Nanobody variants against urease subunit gamma

A tyrosine on a helix of urease subunit gamma is the landmark of this site, touched by all three CDRs of the starting nanobody. The structures and binding effects in this ranked series of variants are computed predictions, not measurements.

The target sequence is: MKLTPVEQEKLLIFAAGELAKQRKARGVLLNYPEAAAYITCFIMEGARDGKGVAELMEAGRHVLTEKDVMEGVPEMLDSIQVEATFPDGVKLVTVHQPISAEVKS

The starting nanobody is: EVQLVESGGGLVKPGGSLRLSCAASGFTFILYTMAWFRQAPGKEREFVSAIMFTGTTSYARSVKGRFTISRDNAKNSLYLQMNSLRAEDTAVYYCAAQDLFSLGLNLPDADYWGQGTLVTVSS

Predicted complex (target, then binder):
């Protein structure tokens, strides 16, 4: 099986994202690479699902909270920029302050 | 042997620009999150920016919009383009590398660090 460099990168980020999801589900605090991979995969999968840039920029603010990550991670992720493939082309998705101190509803 | 060697620091006037480089060797570059940290005299080391192998980037609030991080995986090199420099950007800038799959440690406790390059922003 021959994978292009892009295909290899997508598999690596998917593996990192799935590991981050598993760790979050067990209550393990995510470090910077894990939190970044979690958000990156959320954005990439949303783009694959046909969601638009504006929808993903807003939705990306609600996938992790301060309780999910190690100390210092929110400051290192004040904004995150993810390049994702949409049905109509490659676009940049910027999520501002993706790690929030969300209050229970 | 792992090496991270920063270059491009120097003296610049406020409003000016500098481009920092970090040459990496001794590890598989694409498996690492690359980052810039800085430390001003008498202050703790603080995060500046980071970039994953996919090109996913993040920035500290204080540098967002002025600094641009990039990497060249073919050259094993990390870059920081610093524009609109201010006096508060004066610091020693460090290149850091942390394994993409590293467990337990956060980016400020990254696996590998460079020696630093001094940036002075002054009239």

Numbering runs sequentially along each chain, not by an antibody scheme. Every edit is made on the working design, the best nanobody so far.

Variant L103D behaves as a greatly improved binder in the prediction. In CDR3, Leu103 only grazes the target's Arg23, whereas aspartate forms a salt bridge with it. Giving that positive charge a partner probably explains the gain, and the edit is carried forward.

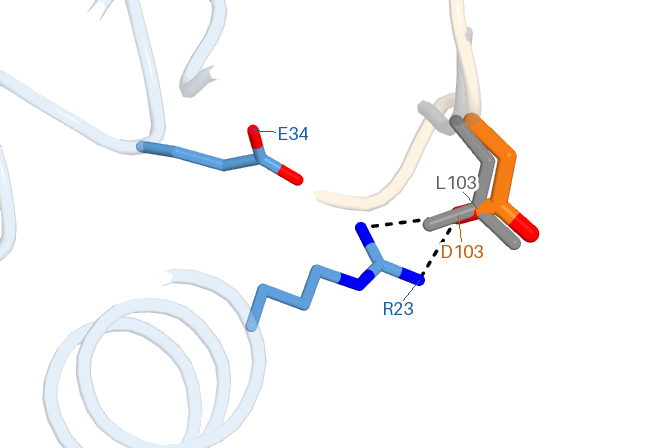
L103D beside target Arg23 and Glu34, with the old side chain gray, the new one orange and target residues blue. Here and below, any dashes link polar atoms that lie close in one sampled model; the description keeps to bonds found in a majority of the models.

Swap in F53N and the nanobody ends up a stronger predicted binder. In CDR2, Phe53 lies against target Glu9, Leu12 and Ile13; asparagine instead hydrogen-bonds to the Glu9 backbone, while binder Ile30, Met52 and Thr54 gain packing. A small polar residue may let the loops settle closer. This becomes the working design.

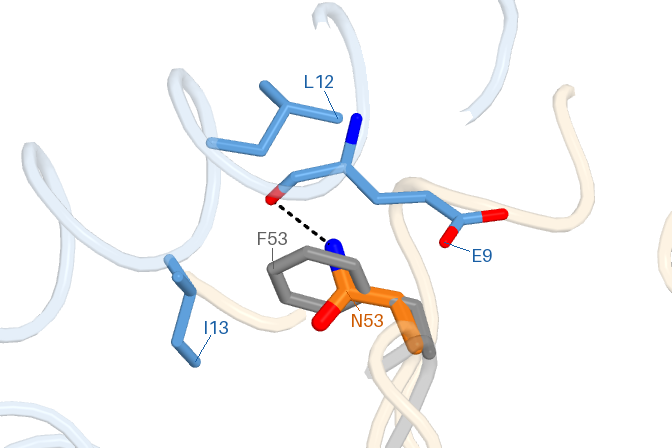
F53N with target Glu9, Leu12 and Ile13.

In simulations of the complex, the variant with A50Y and L105T is predicted to bind far less favorably than the working design. Beforehand, Ala50 in CDR2 rests against target Tyr32, and the backbone of Leu105 in CDR3 hydrogen-bonds to target Asn31. The variant cannot be placed reliably, and this design alone cannot apportion the blame.

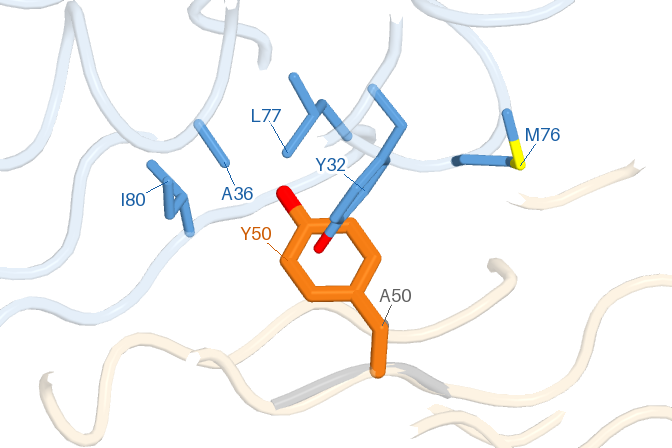
A50Y laid onto the earlier pose, with target Tyr32, Met76 and Leu77.

According to the structural model, S58Y sharply decreases binding. Ser58 in CDR2 hydrogen-bonds to target Tyr32 and the Met76 backbone, and touches Leu77. No dependable pose emerges with tyrosine, which keeps a hydroxyl but probably carries it too far out on too bulky a ring.

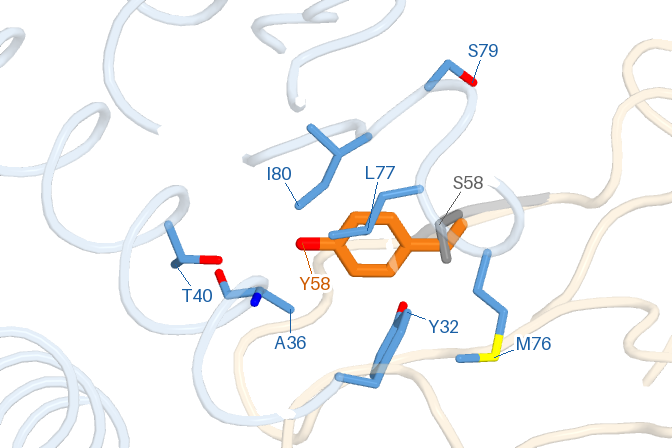
S58Y laid onto the earlier pose, with target Tyr32, Met76 and Leu77.

The variant with S102T and N106F is predicted to be a badly compromised binder. Both edits lie in CDR3, where position 102 keeps its backbone hydrogen bond to target Asn31. Asn106 touches target Asn31 and Met70 and hydrogen-bonds to the backbones of Tyr32 and Glu71; phenylalanine trades all this for packing against Tyr32 and Met76. The lost bonds are the likelier cause, though neither edit is tested alone.

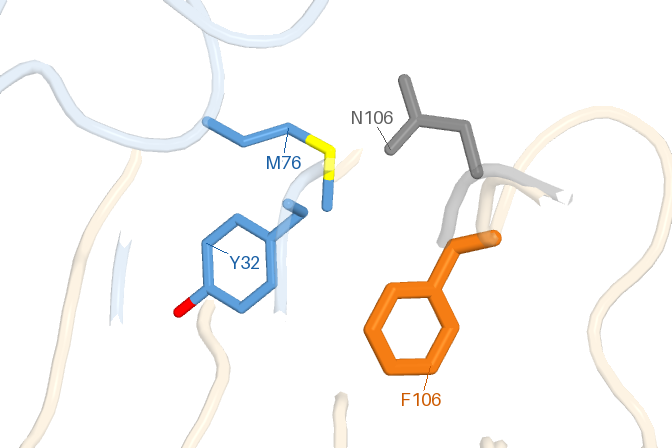
N106F with target Tyr32 and Met76, the old binder laid onto the new pose.

Swap in A50D and S58I and the nanobody ends up a much weaker binder in the model, with no trustworthy placement. Aspartate would put a charge where alanine meets target Tyr32, and isoleucine lacks the hydroxyl for serine's bonds to Tyr32 and Met76. Either could be responsible.

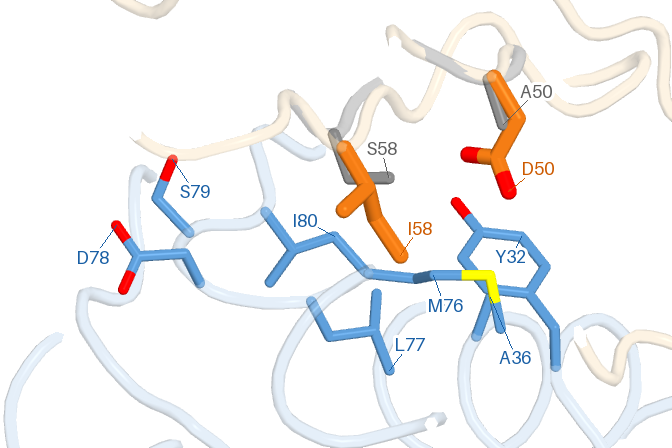
S58I and A50D laid onto the earlier pose, with target Tyr32, Met76 and Leu77.

In simulations, the variant with I30W and L31W is predicted to bind less favorably than the working design. In CDR1, Trp30 touches target Gln8 and Leu12 just as isoleucine does, but Trp31 gives up leucine's contact with Leu12 and finds no stable replacement. The pair's extra bulk seems to fit this helix poorly, despite new contacts elsewhere.

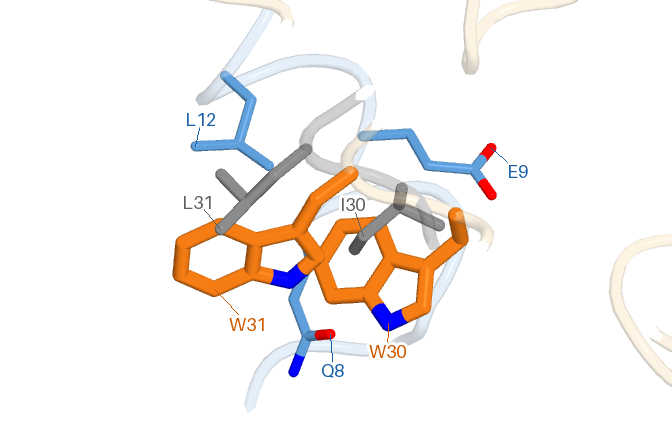
I30W and L31W with target Gln8, Glu9 and Leu12.

According to the model, A50Y alone greatly decreases binding. Again the complex has no reliable arrangement, so this edit suffices for the earlier paired result, and the effect of L105T stays unknown. I infer that the space against target Tyr32 suits little more than alanine's methyl group.

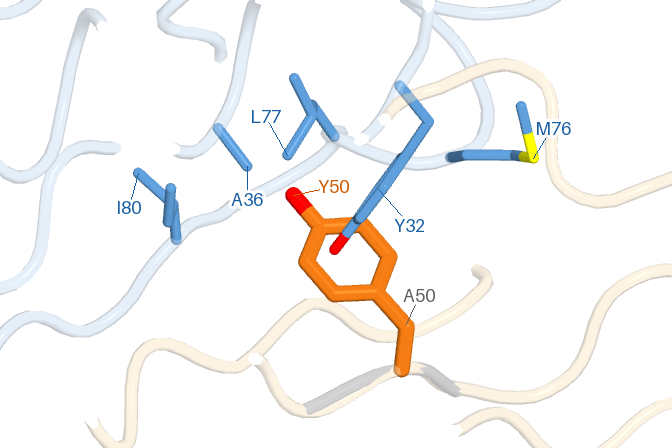
A50Y laid onto the earlier pose, with target Tyr32, Ala36 and Ile80.

Variant N53K behaves as a severely compromised binder in the prediction. Lysine lies against target Glu9 and forms a salt bridge, but asparagine's bond to that residue's backbone disappears, as does a hydrogen bond from binder framework Asn73 to Glu9. With phenylalanine also trailing asparagine, compact fit appears to matter more here than complementary charge.

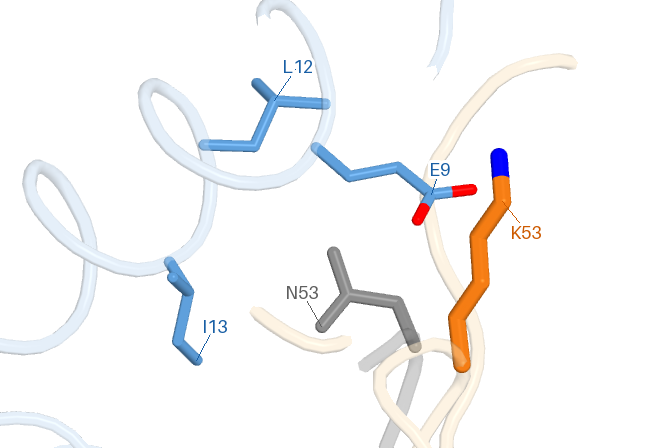
N53K with target Glu9, Leu12 and Ile13.

Swap in T33F and D103E and predicted binding ends up far weaker. In CDR1, Thr33 touches target Tyr32; phenylalanine also reaches Pro33 and Ala36, while binder Asn53 loses its bond to target Glu9. Glu103 keeps aspartate's charge but hardly meets target Arg23. Crowding by the ring, the lost salt bridge, or both could account for this.

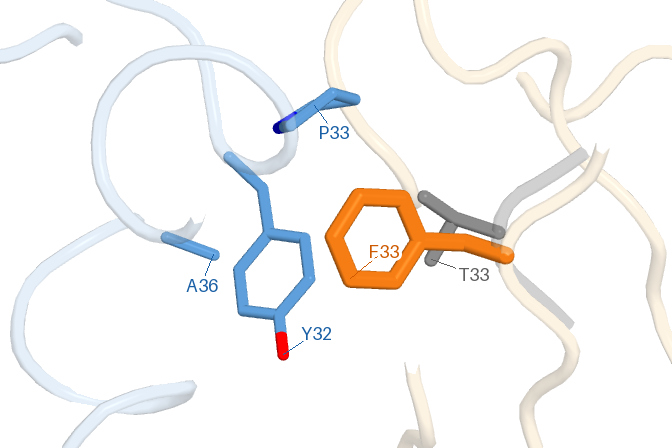
T33F with target Tyr32, Pro33 and Ala36.

In simulations, the F101I variant has a computed affinity about equal to that of the working design. Phe101 in CDR3 covers target Leu12, Ala15 and Ala16, while isoleucine reaches only Ala16, and the binder's Asp103 salt bridge is lost. New contacts may compensate: binder Leu100 meets target Ile13, and binder Ser102 hydrogen-bonds through its backbone to target Arg23. Phenylalanine stays.

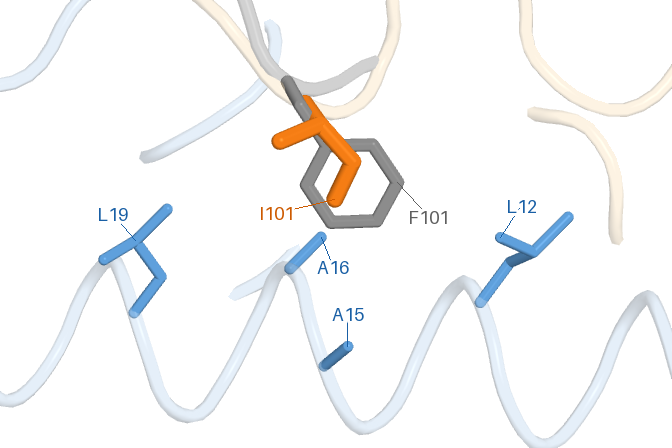
F101I with target Leu12, Ala15, Ala16 and Leu19.

According to the model, T33V and T54V together increase binding. Val33 keeps the contact with target Tyr32 and adds Pro33, and Val54 in CDR2 keeps target Glu9 and Ile13 and adds Met44. Each edit replaces a hydroxyl with a methyl at nearly constant size, which plausibly suits these largely nonpolar neighbors. The credit belongs to the pair, and both enter the working design.

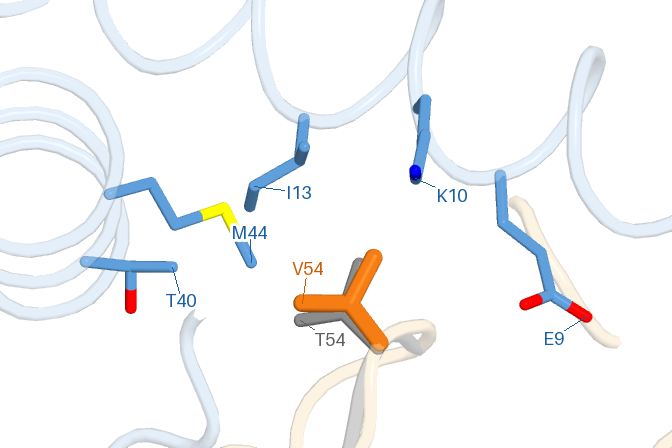
T54V with target Glu9, Ile13 and Met44.

The variant with M52I and L107E is predicted to be a compromised binder. In CDR2, position 52 shifts from target Ala36 and Ala37 to Ile13 and Thr40. In CDR3, Leu107 rests on target Tyr32 and Met76, whereas glutamate merely brushes Met70, and binder Asn106 and Pro108 also lose contacts. A charge probably suits this hydrophobic patch poorly, though M52I may contribute.

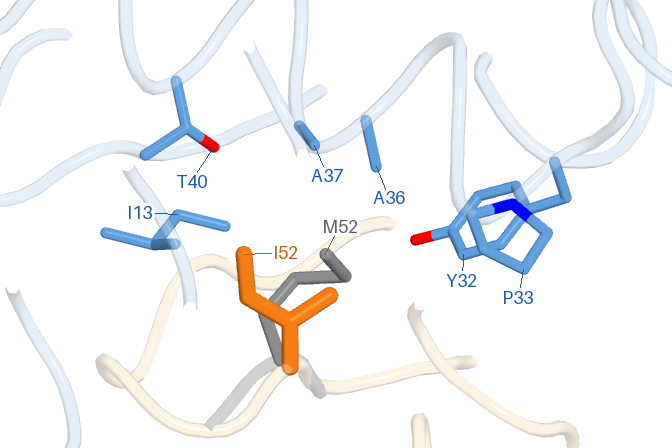
M52I with target Ile13, Ala36, Ala37 and Thr40.

Swap in L100T and F101R and the nanobody ends up a far weaker predicted binder. Together, Leu100 and Phe101 in CDR3 cover target Leu12, Ala15 and Ala16. Threonine only skims target Pro33, arginine has no lasting partner, and the salt bridge to target Arg23 goes too. Uncovering the helix's nonpolar face is a likely cost.

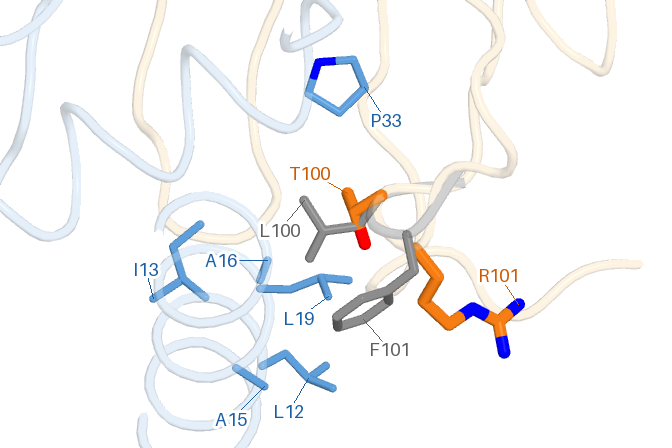
F101R and L100T with target Leu12, Ala15, Ala16 and Pro33.

In simulations, the S102D variant is predicted to bind about as favorably as the working design. Serine and aspartate alike make only glancing contact with target Arg23, Asn31 and Glu34, so this CDR3 side chain seems to contribute little. Serine stays.

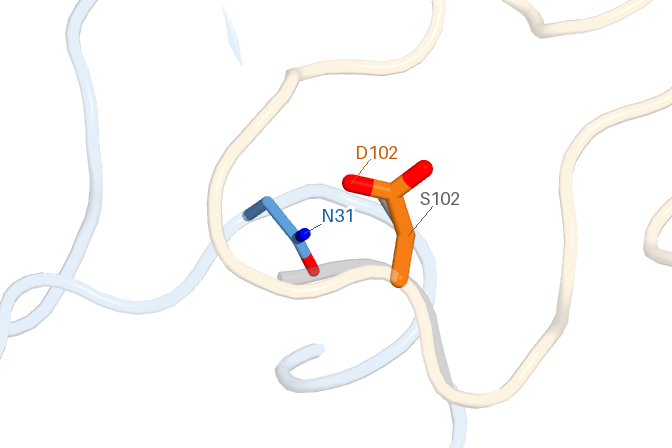
S102D beside target Asn31.

According to the model, S58R greatly decreases binding. Serine's hydrogen bonds to target Tyr32 and the Met76 backbone give way to a complex with no credible pose. As with tyrosine and isoleucine, the likely problem is a larger side chain where a short one with a hydroxyl fits.

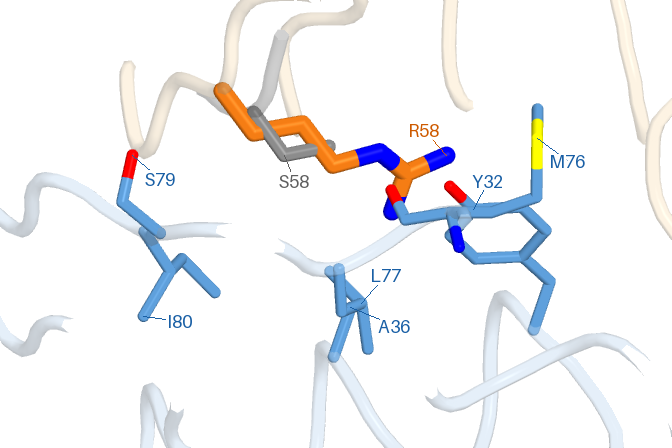
S58R laid onto the earlier pose, with target Tyr32, Met76 and Leu77.

The best design overall carries T33V, F53N, T54V and L103D. Its interface is confidently modelled, and it is predicted to bind far better than the start.

Its sequence is: EVQLVESGGGLVKPGGSLRLSCAASGFTFILYVMAWFRQAPGKEREFVSAIMNVGTTSYARSVKGRFTISRDNAKNSLYLQMNSLRAEDTAVYYCAAQDLFSDGLNLPDADYWGQGTLVTVSS

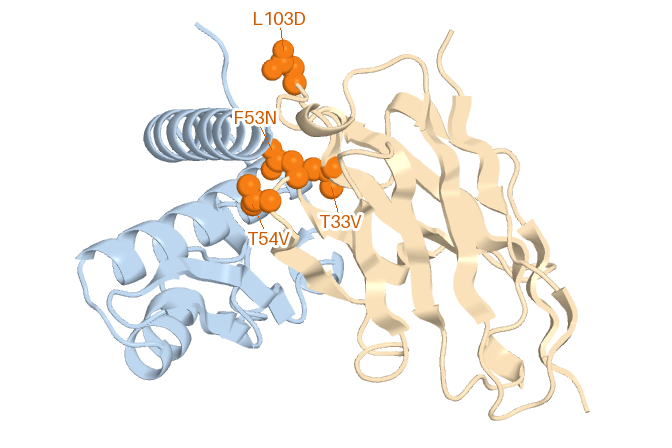
The final complex, target pale blue and binder pale orange, with side chains that differ from the start as orange spheres.

Around target Tyr32 and Met76, the predictions favor a binder with small Ala50, hydrogen-bonding Ser58 and Asn106, and hydrophobic Leu107. Along the target helix bearing Leu12 and Ala16, they favor nonpolar binder residues at 31, 100 and 101, with isoleucine tolerated at 101. They prefer asparagine at 53 for the target's Glu9 backbone, aspartate at 103 facing target Arg23, and valines at 33 and 54 as a pair. Framework Arg61 and Lys64 form salt bridges with target Asp78, though no edit tests them.

The clearest things to avoid are bulk at binder positions 50 and 58 and lysine at 53. Paired edits also argue, less directly, against large rings at 31, 33 and 106 and charges at 50, 101 and 107. On this target, an added contact is not enough to improve predicted binding; what the new side chain displaces seems to count as much.